The binder, an antibody Fv, covers a surface of bacterial thioredoxin centred on the loop that carries an exposed tyrosine, with the active-site region and a short helix alongside.

Thioredoxin: MSQVASVGEGNFETEVVQASEVVVVDFWAEWCSPCKMLSPVLDKVASRYEGKLKVVKCNIDENNDIAAKYAIYSIPNLVFFRDGQVVNQAVGYMGEAQLAAKVDEVLES

Starting Fv: VH: EVQLQQSGAELVKPGASVKISCKASGYTFTKYFMNWVKQSRGKSLEWIGYIYPDIGKTNYNQRFKGKATLTVDKSSSTAYIQLNSLTSEDSAVYYCARLDRRLMGAFGYWGQGTSVTVSS VL: DIVMTQTTSSLSASLGDRVTISCRASQDISFYLNWYQQKPDGTVKLLLYYADHLESGVPSRFSGSGSGTDYSLTISNLEPEDIATYYCQQSYRLPFTFGGGTKLEIK

The predicted pose of the binder on its target:
């Protein structure tokens, strides 16, 4: 079972915007094959950065208003939040090494 | 049916500004990114930027910052590009194009293009 | 910026022929590669997206392939309406960028 929790209209504010740690949100959909390829990579990163990074996912088909608010133009789309603000964003599949480098960049800034 | 109808050709002098419209119909205008693309005569296509009409969020190709301004009028389902301080380098056909997330970010529908000619 | 290269600027072929148009990206674009057709009157339409997904209403004689940095568009059984210029475009990273185009003429 994935360690990555789902967020949506009911809990996005508390789980993402009000979180004390840096949050990466994986915007995805069921029809998106590269999103499914990214899922196990995110599980590894969630484990690797436990305590430093919170990893969650948001289905864009179930959460149209959230996807619109953050101008999600393509998926998978990884959006990084710090103190409720978007601080970084990346579109497309990436491997564990690439994602870890992105996370390190965000955590150091 | 989705349609993007652009305003007509423009013949303008150097230093002037022009505003091109792109009227959308057949879909929910606020739910899709609108993009603008430049094609100089006999040349490839250049992406100018996008606007997401619901919230007015824009993103510009760095090459067009200061040259182009993207806006929308949600009540008329119309997107606009304004081009400032025109030079002969701005002579081109300008397209609006709708991006679709379900097409993995491809431009599924295009306007017919608007020719802008800058001459003294 | 990701540079998209179509090394063949024009092709001439006969009706019924099969042609392949190549597109190369300056870096891995992970299948975020789209193909557009521009008719002589300037009309542009999407043919394929995500490398090999055929857009609705596009004839099945159009197909796409490729991965990483190398992609291609194949048109089988050429018809007169295929007279056009074909552009590849990456949608992997902003700014979105296009290839230089390949003009197809039919003898």
């Amino acid at each position: 079972m994935s360690q990555v929790a789902s967020v949506g209209e009911g809990n996005f504010e508390t789980e993402v915007v009000q979180a004390s740690e840096v949050v990466v949100v994986d915007f995805w959909a069921e029809w998106c094959s590269p999103c499914k390829m990214l899922s196990p990579v995110l599980d590894k990163v969630a484990s690797r950065y436990e305590g430093k990074l919170k990893v969650v996912k948001c289905n864009i088909d179930e959460n149209n208003d959230i996807a619109a608010k953050y101008a999600i133009y393509s998926i998978p789309n990884l959006v990084f939040f710090r103190d409720g603000q978007v601080v970084n964003q990346a579109v497309g599949y990436m491997g564990e090494a690439q994602l870890a480098a992105k996370v390190d960049e965000v955590l150091e800034s | 049916e989705v349609q993007l109808q652009q305003s007509g050709a423009e013949l303008v002098k150097p230093g002037a500004s022009v505003k091109i419209s792109c009227k959308a119909s057949g879909y929910t205008f606020t739910k899709y990114f609108m993009n603008w693309v430049k094609q100089s005569r006999g040349k490839s296509l250049e992406w100018i930027g996008y606007i997401y009409p619901d919230i007015g969020k824009t993103n510009y190709n760095q090459r067009f910052k200061g040259k182009a301004t993207l806006t929308v009028d949600k009540s008329s389902s119309t997107a606009y590009i304004q081009l400032n301080s025109l030079t002969s380098e701005d002579s081109a056909v300008y397209y609006c194009a709708r991006l679709d997330r379900r097409l993995m970010g491809a431009f599924g529908y295009w306007g017919q293009g608007t020719s802008v000619t800058v001459s003294s | 910026d990701i540079v998209m290269t179509q090394t063949t600027s024009s092709l001439s072929a006969s009706l019924g022929d099969r042609v392949t148009i190549s597109c190369r990206a300056s870096q891995d674009i992970s299948f975020y590669l789209n193909w557009y057709q521009q008719k002589p009157d300037g009309t542009v339409k999407l043919l394929l997206y995500y490398a090999d997904h055929l857009e609705s209403g596009v004839p099945s004689r159009f197909s796409g392939s490729g991965s990483g940095t190398d992609y291609s568009l194949t048109i089988s059984n050429l018809e007169p309406e295929d007279i056009a210029t074909y552009y590849c475009q990456q949608s992997y990273r902003l700014p979105f960028t296009f290839g230089g185009g390949t003009k197809l003429e039919i003898k």

Numbering runs sequentially along each chain and follows no antibody scheme. Binder residues are labelled VH or VL, and unlabelled residues are thioredoxin's. At the start, VH Phe33, VH Leu99, VH Arg101, VL Leu94 and VL Phe96 surround that tyrosine, Tyr73. Nothing here is measured in a lab: every structure is computed, and every outcome is judged from the predicted interface.

## Trial 1: VL Ser30Asn

Q: Would dropping VL Ser30Asn from the panel mean missing a better binder?

A: Yes, keep it; it is predicted to bind better. In CDR-L1, serine only grazes Tyr93, whereas asparagine hydrogen-bonds to its backbone, probably thanks to its longer reach. VH Tyr52 also gains a hydrogen bond to Asn64. This becomes the running best.

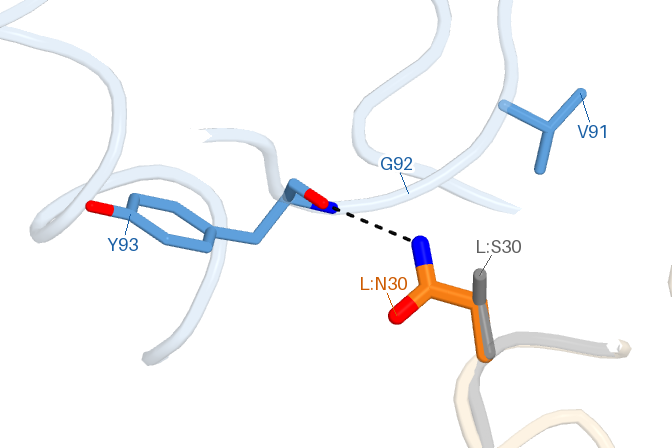
VL Ser30Asn beside Val91, Gly92 and Tyr93, with the old side chain gray, the new one orange and target residues blue. Dashes in these pictures mark polar contacts in a single prediction; the text goes by what most predictions agree on, which may be fewer bonds.

## Trial 2: VH Met104Gln

Q: Does the Fv bind thioredoxin better with VH Met104Gln?

A: Yes, predicted binding improves. This CDR-H3 methionine lies loosely among Trp31, Cys32, Pro34, Ser74 and Ile75. Glutamine rests against Ile75 and hydrogen-bonds to its backbone, suggesting that the site rewards a polar partner of similar length. Elsewhere, VH gains packing against Asp65 and Ala68. The mutation joins the running best.

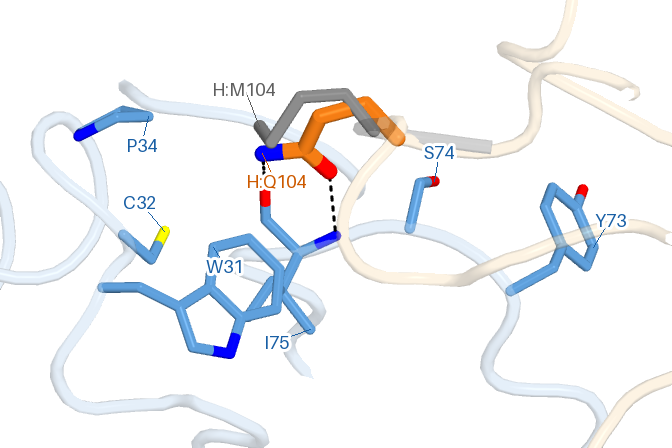
VH Met104Gln among Trp31, Pro34, Ser74 and Ile75.

## Trial 3: VL Leu94Ala

Q: So if I introduce VL Leu94Ala, does binding go down?

A: No, in the model it holds steady. This CDR-L3 position stops packing against Tyr73 but keeps its backbone hydrogen bond to it, which may matter more than the side chain. The running best keeps leucine.

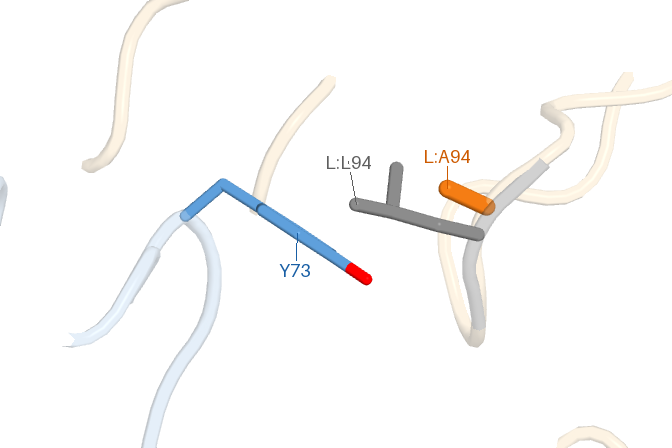
VL Leu94Ala next to Tyr73.

## Trial 4: VH Arg102Leu

Q: If I drop VH Arg102Leu, am I missing a better binder?

A: No, drop it; predicted binding declines. Both side chains lie against Trp31 from CDR-H3, and the only contact lost is between VH Asp54 and Asp65. Charge may be the reason: in the starting structure this arginine forms a salt bridge with Asp61, which leucine cannot do.

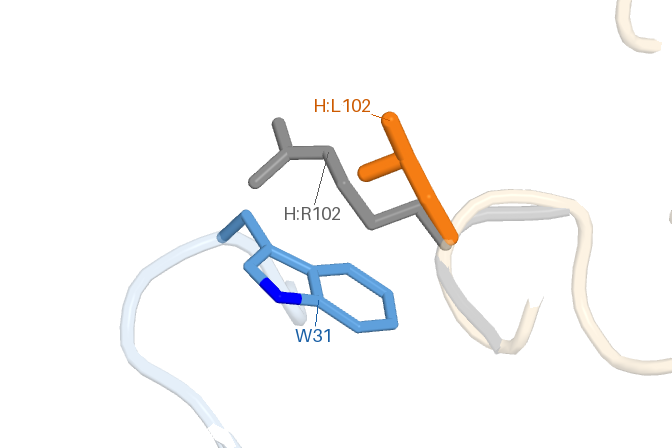
VH Arg102Leu next to Trp31.

## Trial 5: VL Leu94Val

Q: Does the Fv bind better with VL Leu94Val?

A: No, the prediction is about the same. Valine preserves both the backbone hydrogen bond and the packing with Tyr73. Together with the alanine result, this suggests that leucine's full bulk is dispensable. The running best is unchanged.

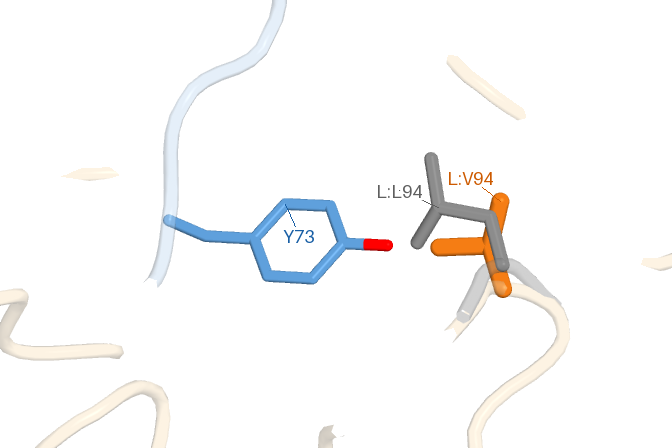
VL Leu94Val beside Tyr73.

## Trial 6: VL Ser91Arg

Q: So if I introduce VL Ser91Arg, does binding go down?

A: Yes, predicted binding drops sharply. The small CDR-L3 serine just brushes Tyr73 and Ser74. With arginine, the Fv cannot be placed reliably on the target, perhaps because a long, charged side chain has no room there. Serine stays.

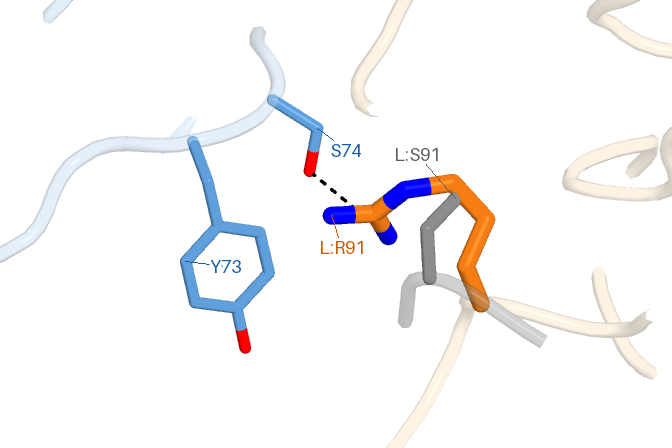
VL Ser91Arg with Tyr73 and Ser74.

## Trial 7: VH Gln104Arg

Q: Would leaving out VH Gln104Arg cost us a better binder?

A: No, leave it out; modelled binding falls steeply. Arginine gives up glutamine's hydrogen bond and packing with Ile75, bonding instead to Ser74 through its own backbone. CDR-H2 also loses contacts with Asp65 and Ala68. The larger, charged group probably fits poorly where the neutral amide sits.

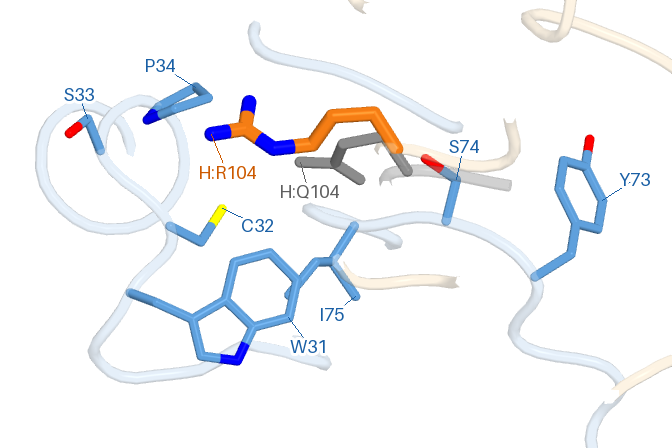
VH Gln104Arg among Trp31, Pro34, Ser74 and Ile75.

## Trial 8: VL Asn30Met

Q: Is binding any better with VL Asn30Met?

A: No, it is computed to be about the same. The hydrogen bond to the Tyr93 backbone gives way to packing against Gly92, so a nonpolar contact apparently compensates for a polar one. Asparagine remains in the running best.

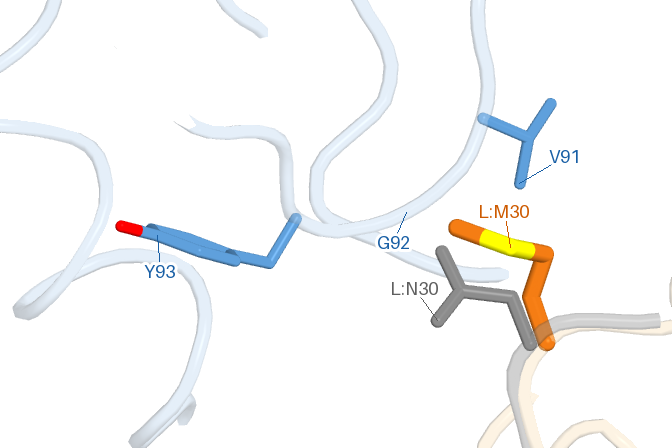
VL Asn30Met beside Val91, Gly92 and Tyr93.

## Trial 9: VL Arg93Pro

Q: If I introduce VL Arg93Pro, does binding go down?

A: Yes, it is predicted to drop. Both residues only skim Tyr73, so their own contacts do not explain this. Proline may constrain CDR-L3 and shift the Fv, consistent with CDR-H2 losing its packing against Asp65 and Ala68. Arginine stays.

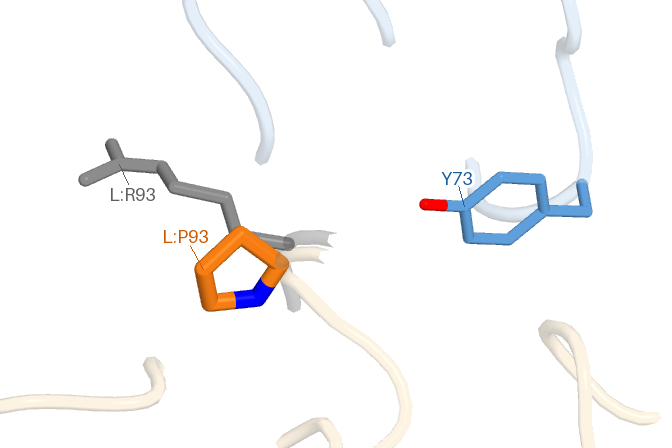
VL Arg93Pro near Tyr73.

## Trial 10: VL Ser91Phe

Q: Suppose I drop VL Ser91Phe. Do I miss a better binder?

A: No, drop it; expected binding is far weaker. Where serine lightly meets Tyr73 and Ser74, phenylalanine leaves no trustworthy model of the complex. An aromatic ring fares like arginine, which points to size as the likely problem.

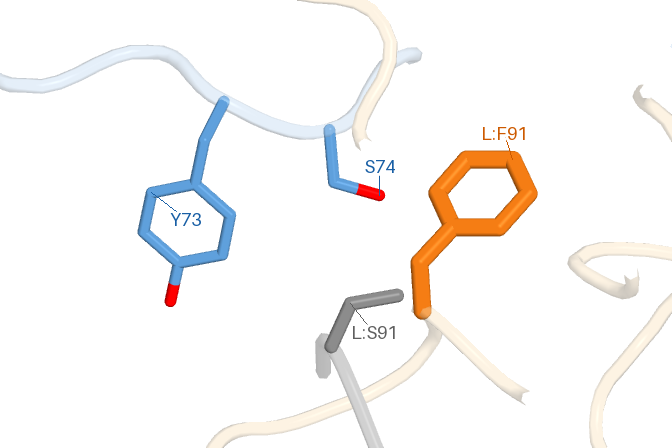
VL Ser91Phe with Tyr73 and Ser74.

## Trial 11: VH Arg101Gly

Q: Does the Fv bind better with VH Arg101Gly?

A: No, it is predicted to be far worse. This CDR-H3 arginine lies against Ile60 and Tyr73, and hydrogen-bonds to the Asn64 side chain and the backbones of Asn64 and Ile72. Glycine makes no lasting contact, and new contacts elsewhere apparently cannot replace that network. Arginine is retained.

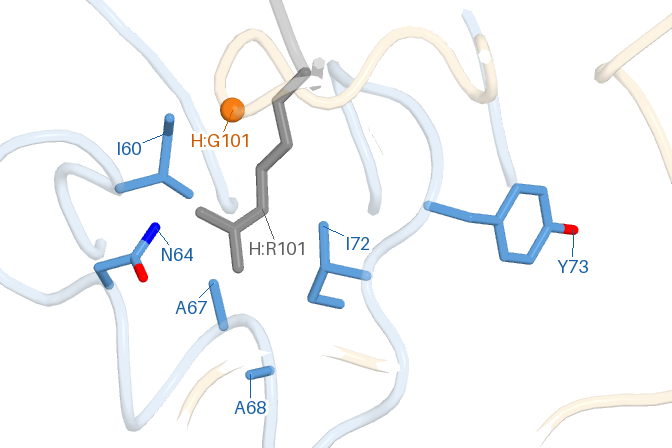
VH Arg101Gly among Ile60, Asn64, Ile72 and Tyr73.

## Trial 12: VH Asp54Ser

Q: So if I introduce VH Asp54Ser, does binding go down?

A: No, predicted binding goes up. The CDR-H2 aspartate presses its negative charge close to that of Asp65, while serine hydrogen-bonds to the same residue. Trading repulsion for a bond plausibly explains the gain, even though VH Arg101 loses its bond to the Asn64 side chain. The mutation joins the running best.

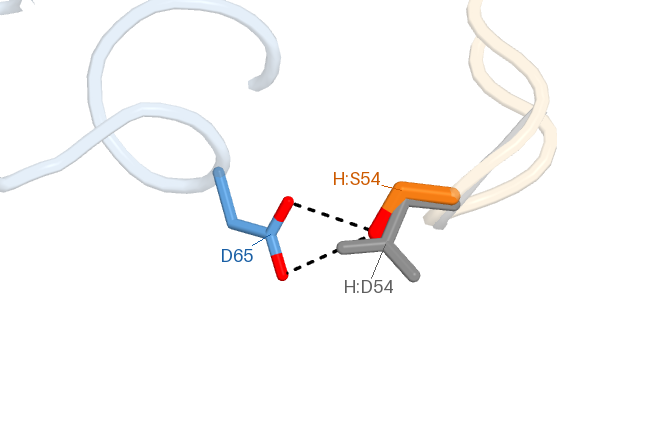
VH Asp54Ser beside Asp65.

## Trial 13: VH Tyr50Leu

Q: Would dropping VH Tyr50Leu mean missing a better binder?

A: No, drop it; computed binding declines. The CDR-H2 tyrosine touches Ala71 and Tyr73 only lightly, and leucine holds no stable contact. VL Leu94 also loses its backbone bond to Tyr73, so the ring may help position the residues around it.

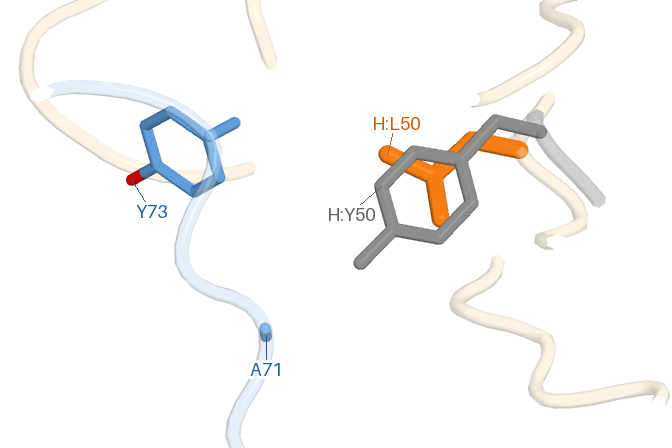
VH Tyr50Leu near Ala71 and Tyr73.

## Trial 14: VL Tyr32Val

Q: Does VL Tyr32Val make the Fv bind better?

A: No, the predicted binding is worse. This CDR-L1 tyrosine sits against Ser74, Val91 and Gly92 and hydrogen-bonds to the Ile75 backbone. Valine merely grazes Ser74 and Val91, presumably missing both the ring's reach and its hydroxyl. Tyrosine stays.

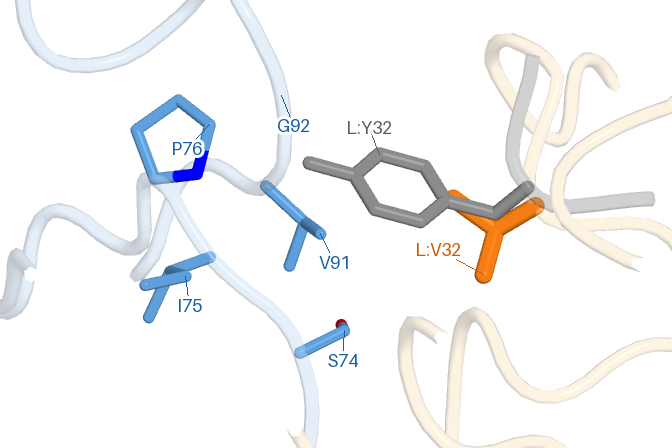
VL Tyr32Val among Ser74, Ile75, Val91 and Gly92.

## Trial 15: VH Gln104Pro

Q: If I introduce VH Gln104Pro, does binding go down?

A: Yes, modelled binding drops a long way, and no dependable bound arrangement emerges. Proline cannot reproduce glutamine's hydrogen bond to the Ile75 backbone, and its ring may also distort CDR-H3. The running best keeps glutamine.

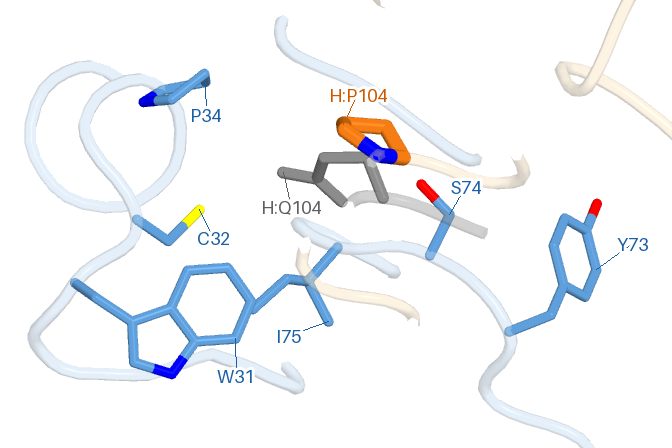
VH Gln104Pro with Trp31, Pro34, Ser74 and Ile75.

## Trial 16: VH Ile55Leu

Q: If VH Ile55Leu leaves the panel, do we miss a better binder?

A: No, it is expected to bind about the same. In CDR-H2, leucine still meets Asp65 and Lys69 but loses Ala68. New packing of VH Tyr52 against Asp65 and VH Lys57 against Lys69 may offset that. Isoleucine stays.

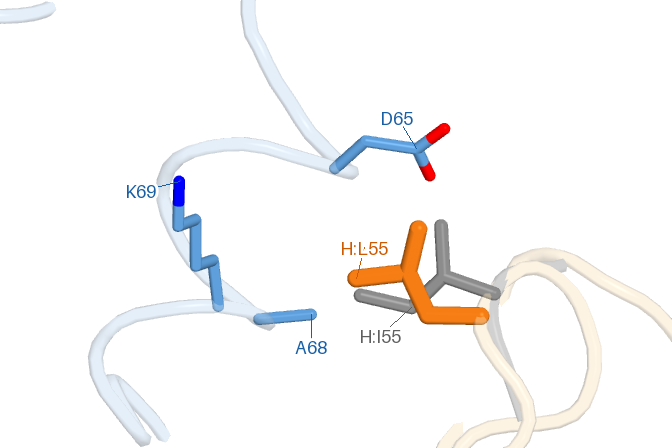
VH Ile55Leu beside Asp65, Ala68 and Lys69.

## Trial 17: VH Gly105Thr

Q: Does the Fv bind better with VH Gly105Thr?

A: No, the prediction is much worse. This CDR-H3 glycine makes a backbone-to-backbone hydrogen bond with Tyr73. Threonine replaces it with packing against Tyr73 and Ser74, while CDR-H2 loses contacts with Asp65 and Ala68. The added side chain probably holds the backbones apart. Glycine is retained.

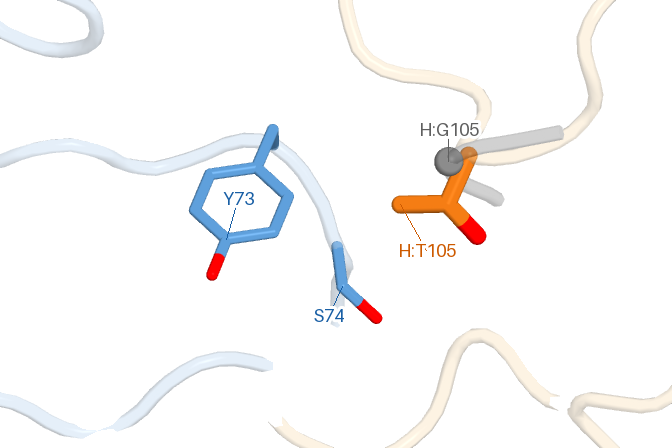
VH Gly105Thr beside Tyr73 and Ser74.

## What this surface wants

The best design overall carries VL Ser30Asn, VH Met104Gln and VH Asp54Ser. It is predicted to bind far better than the start, with a confidently modelled interface.

Final Fv: VH: EVQLQQSGAELVKPGASVKISCKASGYTFTKYFMNWVKQSRGKSLEWIGYIYPSIGKTNYNQRFKGKATLTVDKSSSTAYIQLNSLTSEDSAVYYCARLDRRLQGAFGYWGQGTSVTVSS VL: DIVMTQTTSSLSASLGDRVTISCRASQDINFYLNWYQQKPDGTVKLLLYYADHLESGVPSRFSGSGSGTDYSLTISNLEPEDIATYYCQQSYRLPFTFGGGTKLEIK

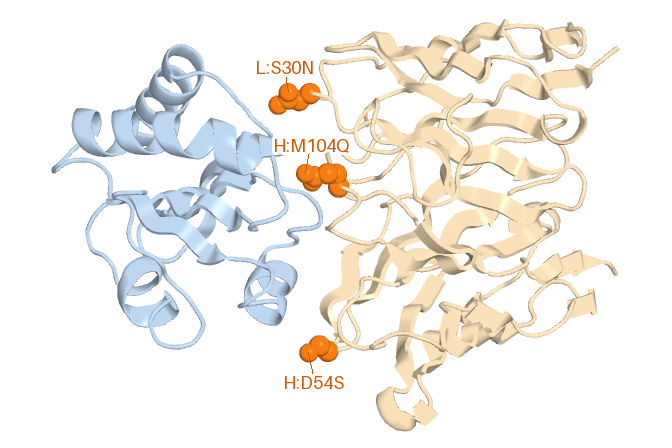
The final complex, with thioredoxin pale blue, the Fv pale orange and the mutated side chains as orange spheres.

The predictions favor a binder that encloses Tyr73 and hydrogen-bonds to the backbone from Ile72 to Ile75. That core calls for arginine at VH 101, glutamine's neutral amide at VH 104, glycine at VH 105 and tyrosine at VL 32. VH Phe33, VH Leu99 and VL Phe96 also line Tyr73, although no trial tests them.

Around the core, they favor serine at VH 54 facing Asp65, arginine at VH 102 by Trp31 and Asp61, tyrosine at VH 50, and a side chain that reaches the target from VL 30, either asparagine or methionine. VL 94 tolerates smaller aliphatic residues, and VH 55 accepts leucine.

They argue against a negative charge facing Asp65, bulk in place of VL Ser91 or VH Gly105, arginine at VH 104, and proline at VH 104 or VL 93.